The target is a DinB family protein from Actinomycetota: MDRDALLGREDEAWSAFVDAFAGLPDDRREVEGVVPGWSVKDLVWHCGYWADYVGDVLERISAGQPEPPDQDWEALNTMVAEDGKRLPWDEVIVAAERGRDRARAALIAMSDVTDAAASEFTDETFDHYEEHTAEIAAFAAAGKG

The starting binder is an antibody Fv: VH: QVQLQESGPGLVKPSETLSLTCTVSGFSDVSNTIHWVRQAPGKGLEWLGVIIGEELTLYNTPFTSRLTISVDTSKNQFSLKLSSVTAADTAVYYCARFRGGRFRHWGQGTLVTVSS VL: EIVLTQSPDFQSVTPKEKVTITCRASQSVDIDLHWYQQKPDQSPKLLIKHASVLLSGIPSRFSGSGSGTDFTLTINSLEAEDAATYYCQQSYNFRVTFGQGTKLEIK

Folding the sequences together gives this model.
């Protein structure tokens, strides 16, 4: 996939992600149970974090630097989620948008979008948003609080 | 590290219900989706279905009337029930963790034989 | 439903040979195609994501290419341990499908 196609899919998936929770009443944003232990706010924070992370990965690739080492991704997700729970919704959505913007800017700035870079961007932006969009949609349909 | 393990009876009689459990272990793994896939002896992989959240199910079309997938989130346990089984349902049954459009983590599989 | 058709169904191969397996999709799946290896009595193992990106720990003799409808898995210098069945899988939409499989046996 070329750069323009990647950016187009990311924009479509982000718009669908936002639409999935924009239709929820404000008082459901912090209700846990979208996935076990996580609310809509938690997933927005989580998606923003990984978009920011892939921005860092692409910046490193562009600079000829080594990618970040493998680690316990499940433990990292837990630690990151705990940080986001301390923040109000308005700060979480702004941070998520900044993470998204970093990922897009890093892709735009690359002189050569390699298959590896395209795959990393795909994984941590639109595929990731789409997975959690489905979870949010299921939560919304269930009408649970 | 996320680990998946299928369990259930290895032998089921025709017309009865096949019932399996997939237990998922590891920290913070509940934010990912578990799918069921089966493989008849000497045959290919066949996707069965998924549960998203606690209640939204998507089943492969031939199984819509016979398949029930459910989850007990307090135990990280996913269940599969297939009713009215025949010999054609003899297979190794897998649960697999779906992320980013693909299955990186698979259970070891459990063979279920449908026989009189 | 997106149907994935692999070719060949079966191939008897000699070590050190180059082996090519194809996967054709009934409609475009962009790069949302992944390759698995399954050895006898084992669970499938993911080899390649997004048509061409090798997972960590997979030998460099494996490669993938393609986009849209036509995809190829290549083993450039076959090793005996590569005797297995290979599957493609698409994720372009929520209804996951697999190819029918390609079995490689050592002659």
């Amino acid at each position: 996939m070329d750069r323009d196609a990647l950016l187009g899919r990311e924009d479509e998936a982000w718009s669908a992600f936002v639409d999935a929770f924009a239709g929820l009443p404000d008082d459901r944003r912090e209700v846990e149970g979208v996935v076990p232990g996580w609310s809509v706010k938690d997933l927005v924070w989580h998606c923003g974090y990984w978009a920011d992370y892939v921005g860092d990965v692409l910046e490193r690739i562009s600079a000829g630097q080594p990618e970040p080492p493998d680690q316990d991704w499940e433990a990292l997700n837990t630690m990151v989620a705990e940080d986001g729970k301390r923040l109000p919704w308005d700060e979480v959505i702004v941070a998520a948008e900044r993470g998204r913007d970093r990922a897009r800017a890093a892709l735009i700035a690359m002189s050569d979008v390699t298959d590896a870079a395209a795959s990393e961007f795909t994984d941590e932006t639109f595929d990731h948003y789409e997975e959690h969009t489905a979870e949010i949609a299921a939560f919304a349909a269930a009408g649970k609080g | 590290q996320v680990q998946l393990q299928e369990s259930g009876p290895g032998l089921v009689k025709p017309s009865e219900t096949l019932s399996l459990t997939c237990t998922v272990s590891g920290f913070s793994d509940v934010s990912n989706t578990i799918h069921w896939v089966r493989q008849a002896p000497g045959k290919g992989l066949e996707w069965l279905g998924v549960i998203i959240g606690e209640e939204l199910t998507l089943y492969n079309t031939p199984f819509t009337s016979r398949l029930t997938i459910s989850v007990d989130t307090s135990k990280n346990q996913f269940s599969l029930k297939l009713s009215s089984v025949t010999a054609a349902d003899t297979a190794v049954y897998y649960c697999a963790r779906f992320r980013g459009g693909r299955f990186r983590h698979w259970g070891q599989g459990t063979l279920v034989t449908v026989s009189s | 439903e997106i149907v994935l058709t692999q070719s060949p169904d079966f191939q008897s191969v000699t070590p050190k040979e180059k082996v090519t397996i194809t996967c054709r999709a009934s409609q475009s799946v962009d790069i949302d195609l992944h390759w698995y290896q399954q050895k006898p009595d084992q669970s499938p193992k993911l080899l390649i994501k997004h048509a061409s990106v090798l997972l960590s720990g997979i030998p460099s003799r494996f490669s993938g290419s393609g986009s849209g409808t036509d995809f190829t898995l290549t083993i450039n210098s076959l090793e005996a341990e590569d005797a297995a069945t290979y599957y493609c899988q698409q994720s372009y939409n929520f209804r996951v499908t697999f190819g029918q499989g390609t079995k490689l046996e050592i002659k």

The site is mostly helical and rich in acidic residues. The light chain covers target Met1, Arg9 and the stretch from Asp115 to Asp123. Heavy CDR3 meets target Asp123 and Glu131, heavy CDR2 rests on Ala134, Glu135 and Ala138, and heavy CDR1 reaches Glu74.

Binder residues are marked heavy or light and numbered sequentially along each chain, while unmarked residues belong to the target. Every structure and outcome here is computed, and nothing is measured. Each step is compared with the parent, meaning the best design up to that point.

Step 1 combines heavy Val30 to Pro with light Val53 to Thr, and ranks far worse. In the parent, heavy Val30 grazes Val35, while light Val53 lies against Asp115 and Ser119. The variant cannot be placed reliably on the target, so the contacts don't show which mutation is responsible.

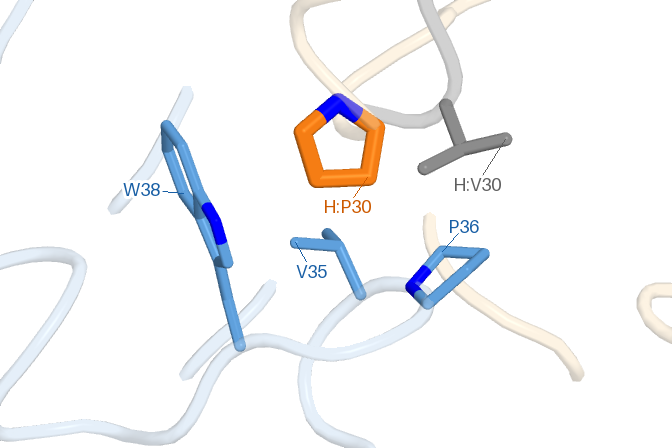
Heavy Val30 to Pro near Val35, Pro36 and Trp38, with the old side chain gray, the new one orange and target residues blue. Here and below, any dashes link polar atoms that lie close in one sampled model; the text counts only contacts that most of the models share.

Step 2, heavy Asp29 to Arg, is predicted to bind much more weakly. The aspartate only brushes Glu74, and with arginine no dependable binding pose emerges. A positive charge near an acid sounds attractive, but the long side chain may not fit here, or the aspartate may help shape its loop.

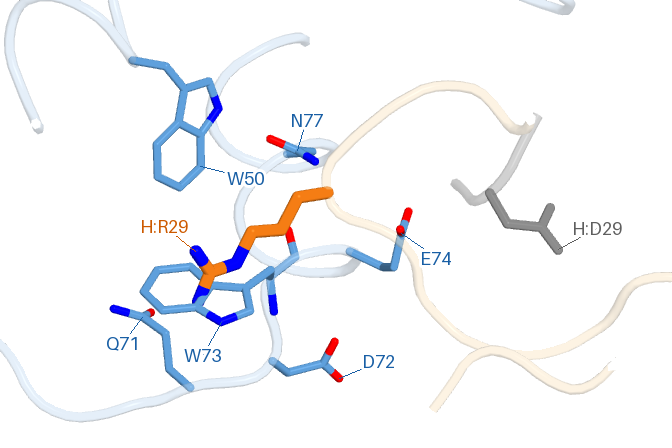
Heavy Asp29 to Arg, overlaid on the parent's pose, with target Trp50, Gln71, Asp72, Trp73, Glu74 and Asn77.

In step 3, heavy Ile52 to Met ranks far lower. Isoleucine sits against Ala134 and Glu135, whereas the methionine variant has an uncertain placement. Both side chains are hydrophobic, which suggests that the compact, branched shape matters against this helix.

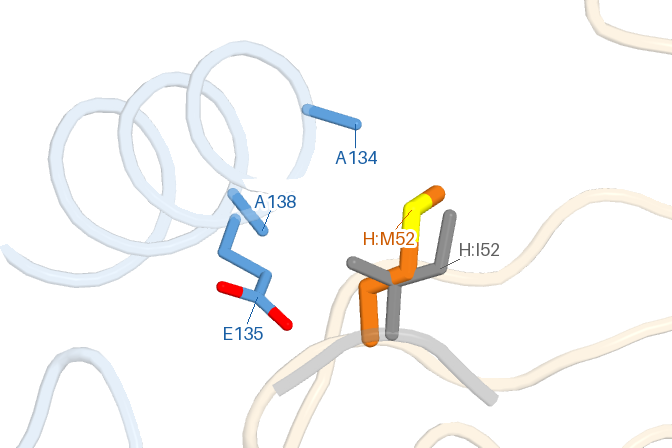
Heavy Ile52 to Met beside target Ala134, Glu135 and Ala138.

Step 4 changes heavy Gly101 to Arg and gives a far better predicted binder. Glycine hardly reaches Glu131, but arginine lies along Asp127 and forms salt bridges with both Asp127 and Glu130. Pairing with these acids apparently outweighs the repulsion from nearby target Arg9. Elsewhere, heavy Val30 gains contact with Asn77 and light Phe94 with Glu131. This variant becomes the parent.

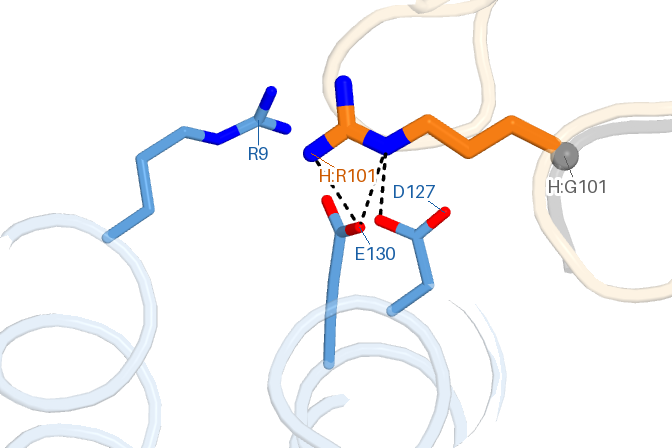
Heavy Gly101 to Arg with target Arg9, Asp127 and Glu130.

Step 5, light His50 to Asn in CDR2, ranks worse. Histidine hydrogen-bonds to Ser119 and rests against Ser119 and Thr122. Asparagine keeps the Ser119 contacts and adds a hydrogen bond to Asp123, but gives up Thr122. The ring's packing seems to be worth more than the extra polar contact.

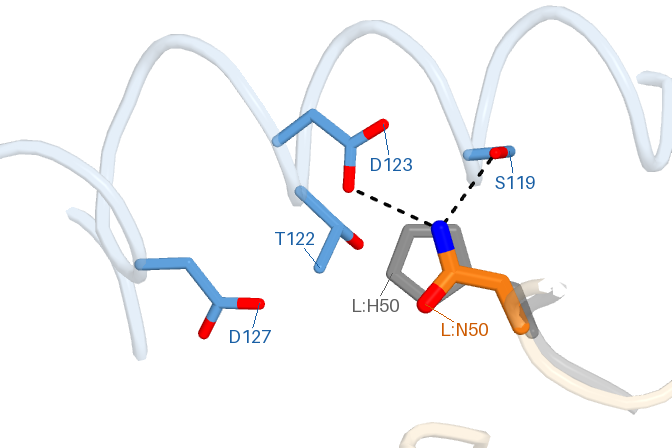
Light His50 to Asn among target Ser119, Thr122, Asp123 and Asp127.

Step 6 pairs heavy Gly53 to Ala with heavy Arg101 to Gly, and is predicted to bind far worse. In the parent, heavy Gly53 skims Glu135 and heavy Arg101 bridges to Asp127 and Glu130. The variant has no trustworthy pose. Removing those salt bridges is a likely cause, though the added methyl group could also contribute.

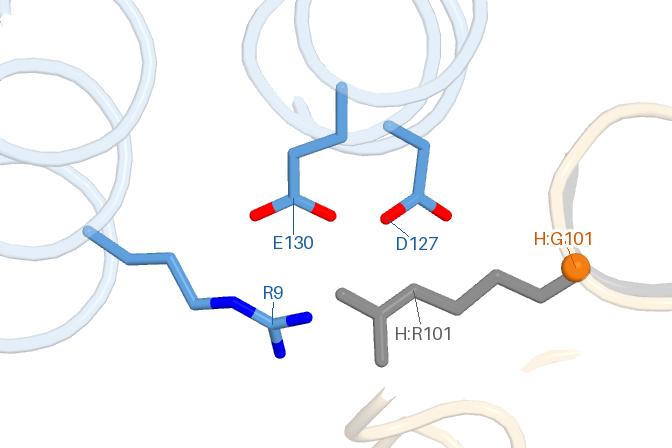
Heavy Arg101 to Gly facing target Arg9, Asp127 and Glu130.

With heavy Ile52 to Arg and light Asn93 to Ser, step 7 ranks far lower. Light Asn93 has no stable target contact to lose, while heavy Ile52 covers Ala134 and Glu135. That points toward the isoleucine replacement, but the variant docks too uncertainly to separate the two.

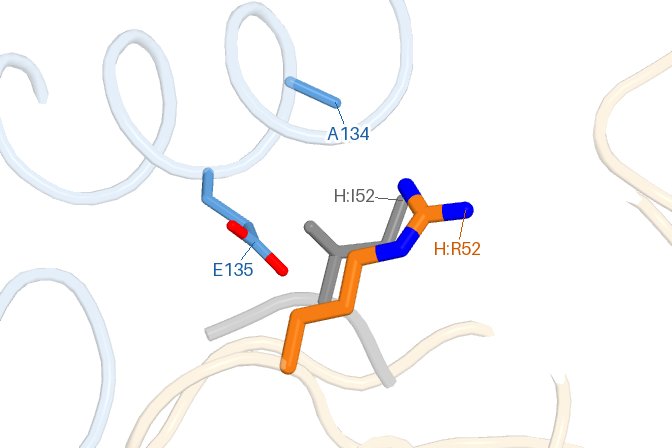
Heavy Ile52 to Arg next to target Ala134 and Glu135.

Step 8 makes heavy Arg101 to Gly along with light Ile31 to Phe, and the result is a much poorer predicted binder. The phenylalanine keeps the isoleucine's contact with Met1 and extends to Leu6 and Thr122. The glycine, however, trades the salt bridges to Asp127 and Glu130 for a faint touch on Glu131. Given step 4, that loss probably dominates, and the phenylalanine's own effect stays unknown.

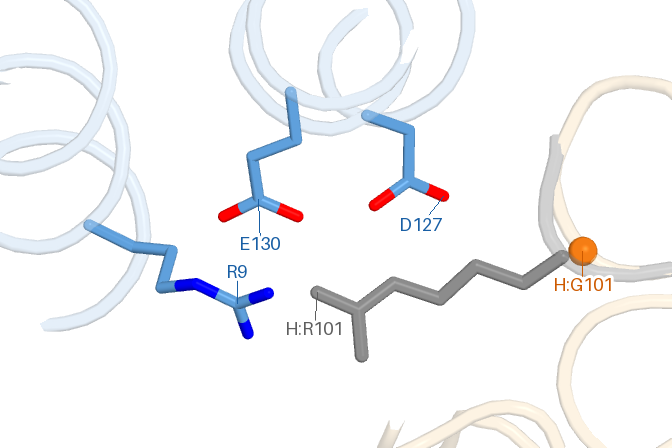
Heavy Arg101 to Gly, shown with target Arg9, Asp127 and Glu130.

Step 9, heavy Ile52 to Leu, ranks far worse. Leucine loses the packing against Ala134 and Glu135 and only grazes Ala138, and a hydrogen bond from heavy Ser31 to Glu135 disappears too. Leucine is the same size as isoleucine but branches one carbon further out. Together with the methionine result, this suggests the spot needs bulk close to the backbone.

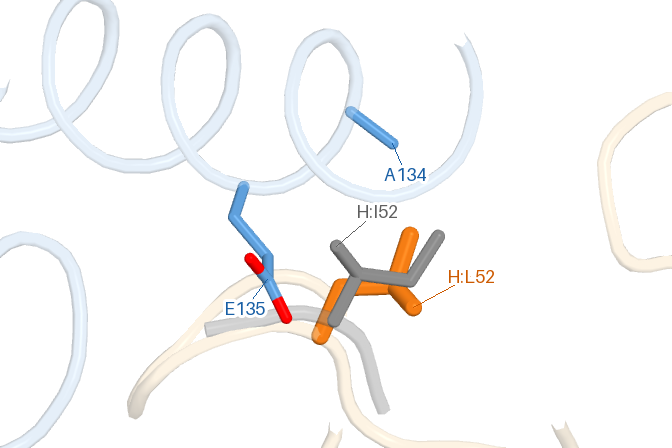
Heavy Ile52 to Leu alongside target Ala134 and Glu135.

Step 10 brings heavy Phe27 to Met and heavy Glu55 to Val, and is predicted to bind more tightly. Heavy position 27 makes only marginal contact with Glu74 either way. The glutamate scarcely reaches Ala142, whereas valine settles against Ala138 and Ala142, and heavy Leu56 loses its contact with Ala138. A small hydrophobic residue plausibly suits this alanine patch better than an acid does, although neither mutation is tested alone. Both carry forward into the new parent.

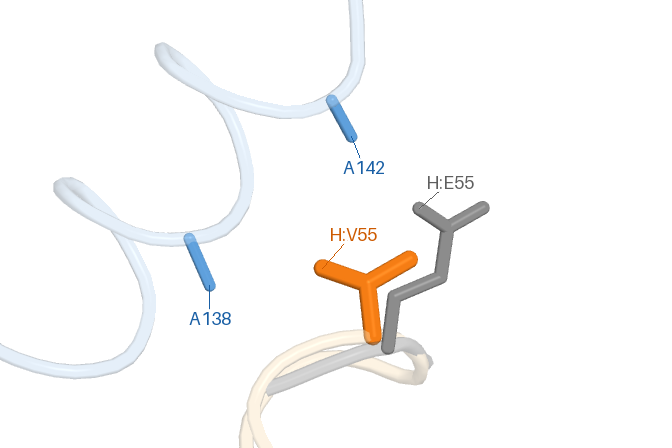
Heavy Glu55 to Val by target Ala138 and Ala142.

In step 11, heavy Arg99 to Asn in CDR3 ranks far lower. Arginine lightly touches Glu124 and Glu131, and asparagine retains only the latter. Light Ile31 loses Met1, while heavy Leu56 regains Ala138 and light Phe94 picks up Glu130. These mixed changes don't explain so large a drop, but longer-range attraction between the arginine and the acidic surface might.

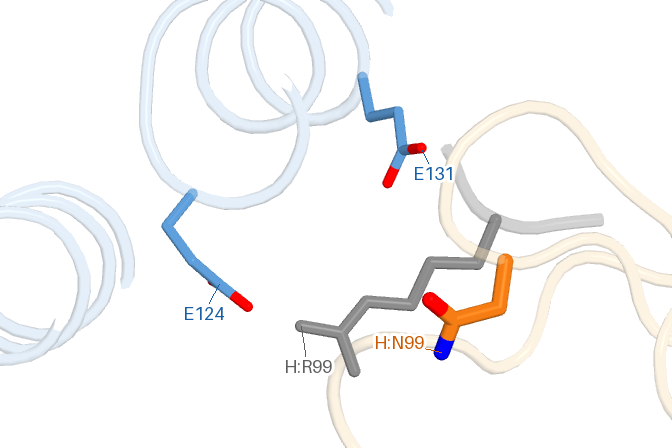
Heavy Arg99 to Asn near target Glu124 and Glu131.

Step 12, heavy Gly53 to Met, is predicted to bind much more weakly. The glycine just brushes Ala138, and the variant finds no convincing pose. As may be true for alanine in step 6, there could be no room for a side chain, or the loop could need glycine's backbone freedom.

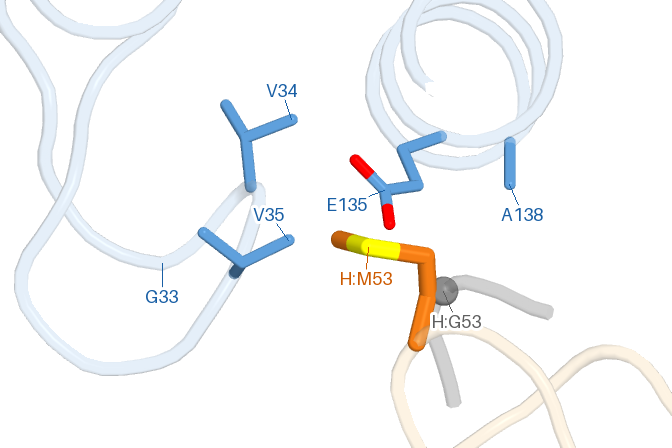
Heavy Gly53 to Met amid target Gly33, Val34, Val35, Glu135 and Ala138.

Step 13 changes light Ile31 to Pro in CDR1 and ranks better. Isoleucine contacts only Met1, while proline nestles against Met1, Thr122 and Phe126. Next door, light Asp30 exchanges its salt bridge with Arg9 for a backbone hydrogen bond, and heavy Leu56 returns to Ala138. The compact ring may fit this largely nonpolar patch while also steadying the loop. The proline is kept in the parent.

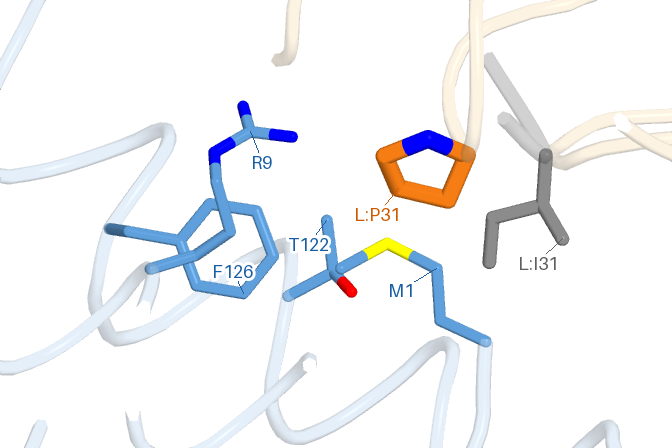
Light Ile31 to Pro with target Met1, Arg9, Thr122 and Phe126.

Step 14, heavy Glu54 to Arg plus light Phe94 to Leu, gives a far poorer predicted binder. The glutamate skims Pro36, and the arginine finds no lasting partner. In light CDR3, phenylalanine lies across Glu131 and Ala134, whereas leucine hardly reaches Ala134. Losing the ring's broad surface is the more visible change, but the charge reversal may share the blame.

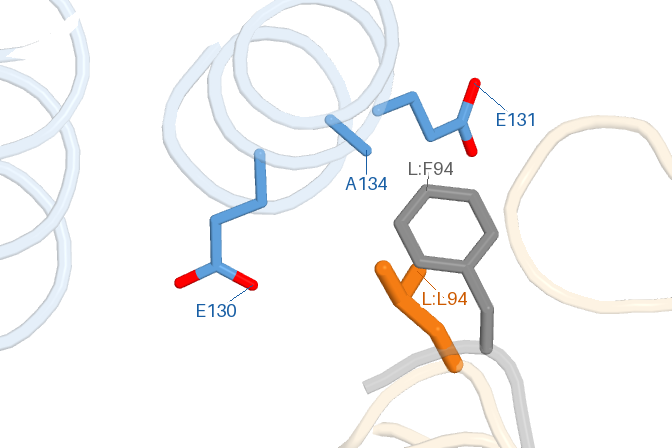
Light Phe94 to Leu beside target Glu130, Glu131 and Ala134.

Step 15 combines heavy Arg97 to Asn with heavy Arg99 to Leu, and ranks far worse. Heavy Arg97 forms a salt bridge with Glu74 and heavy Arg99 grazes Asn77 and Glu131, but neither replacement holds a target contact. Heavy Ser31 gains hydrogen bonds to His128 and His132, yet heavy Ile52 comes off Ala134 and heavy Val55 off Ala138. Stripping positive charge from CDR3 probably weakens its pull on the acidic site and shifts the heavy chain.

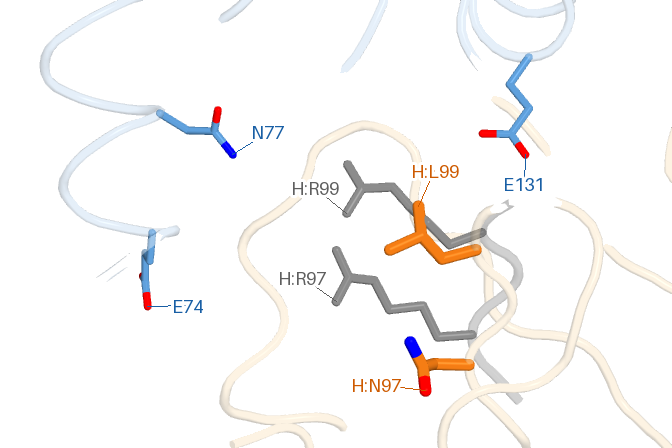
Heavy Arg97 to Asn and heavy Arg99 to Leu with target Glu74, Asn77 and Glu131.

The best design overall comes from step 13 and carries heavy Phe27 to Met, heavy Glu55 to Val, heavy Gly101 to Arg and light Ile31 to Pro. It ranks far higher than the start, and its interface is predicted with confidence.

Its sequence is: VH: QVQLQESGPGLVKPSETLSLTCTVSGMSDVSNTIHWVRQAPGKGLEWLGVIIGEVLTLYNTPFTSRLTISVDTSKNQFSLKLSSVTAADTAVYYCARFRGRRFRHWGQGTLVTVSS VL: EIVLTQSPDFQSVTPKEKVTITCRASQSVDPDLHWYQQKPDQSPKLLIKHASVLLSGIPSRFSGSGSGTDFTLTINSLEAEDAATYYCQQSYNFRVTFGQGTKLEIK

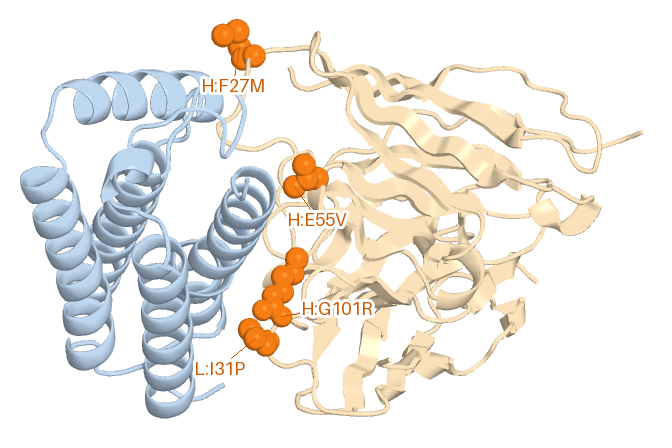
The whole final complex, with the target pale blue, the binder pale orange and side chains that differ from the start as orange spheres.

For this target, the predictions favor a positively charged heavy CDR3 aimed at specific acids: heavy Arg101 at Asp127 and Glu130, heavy Arg97 at Glu74, and heavy Arg99 near Glu131. Heavy Arg102 and light Lys49 also pair with Asp123, though neither is varied here.

Around those charges, the predictions favor closely fitting side chains. That means heavy Ile52 on Ala134 and Glu135, probably a small hydrophobic residue such as heavy Val55 on Ala138 and Ala142, and light Pro31 against Met1, Thr122 and Phe126. Rings appear preferred at light His50 and, less certainly, light Phe94.

They argue against removing the tested CDR3 arginines, adding bulk at heavy Gly53, or replacing heavy Ile52 even with a close relative. Positive charge also has to be well placed, since arginine at heavy position 29 is predicted to bind far worse despite the acid beside it.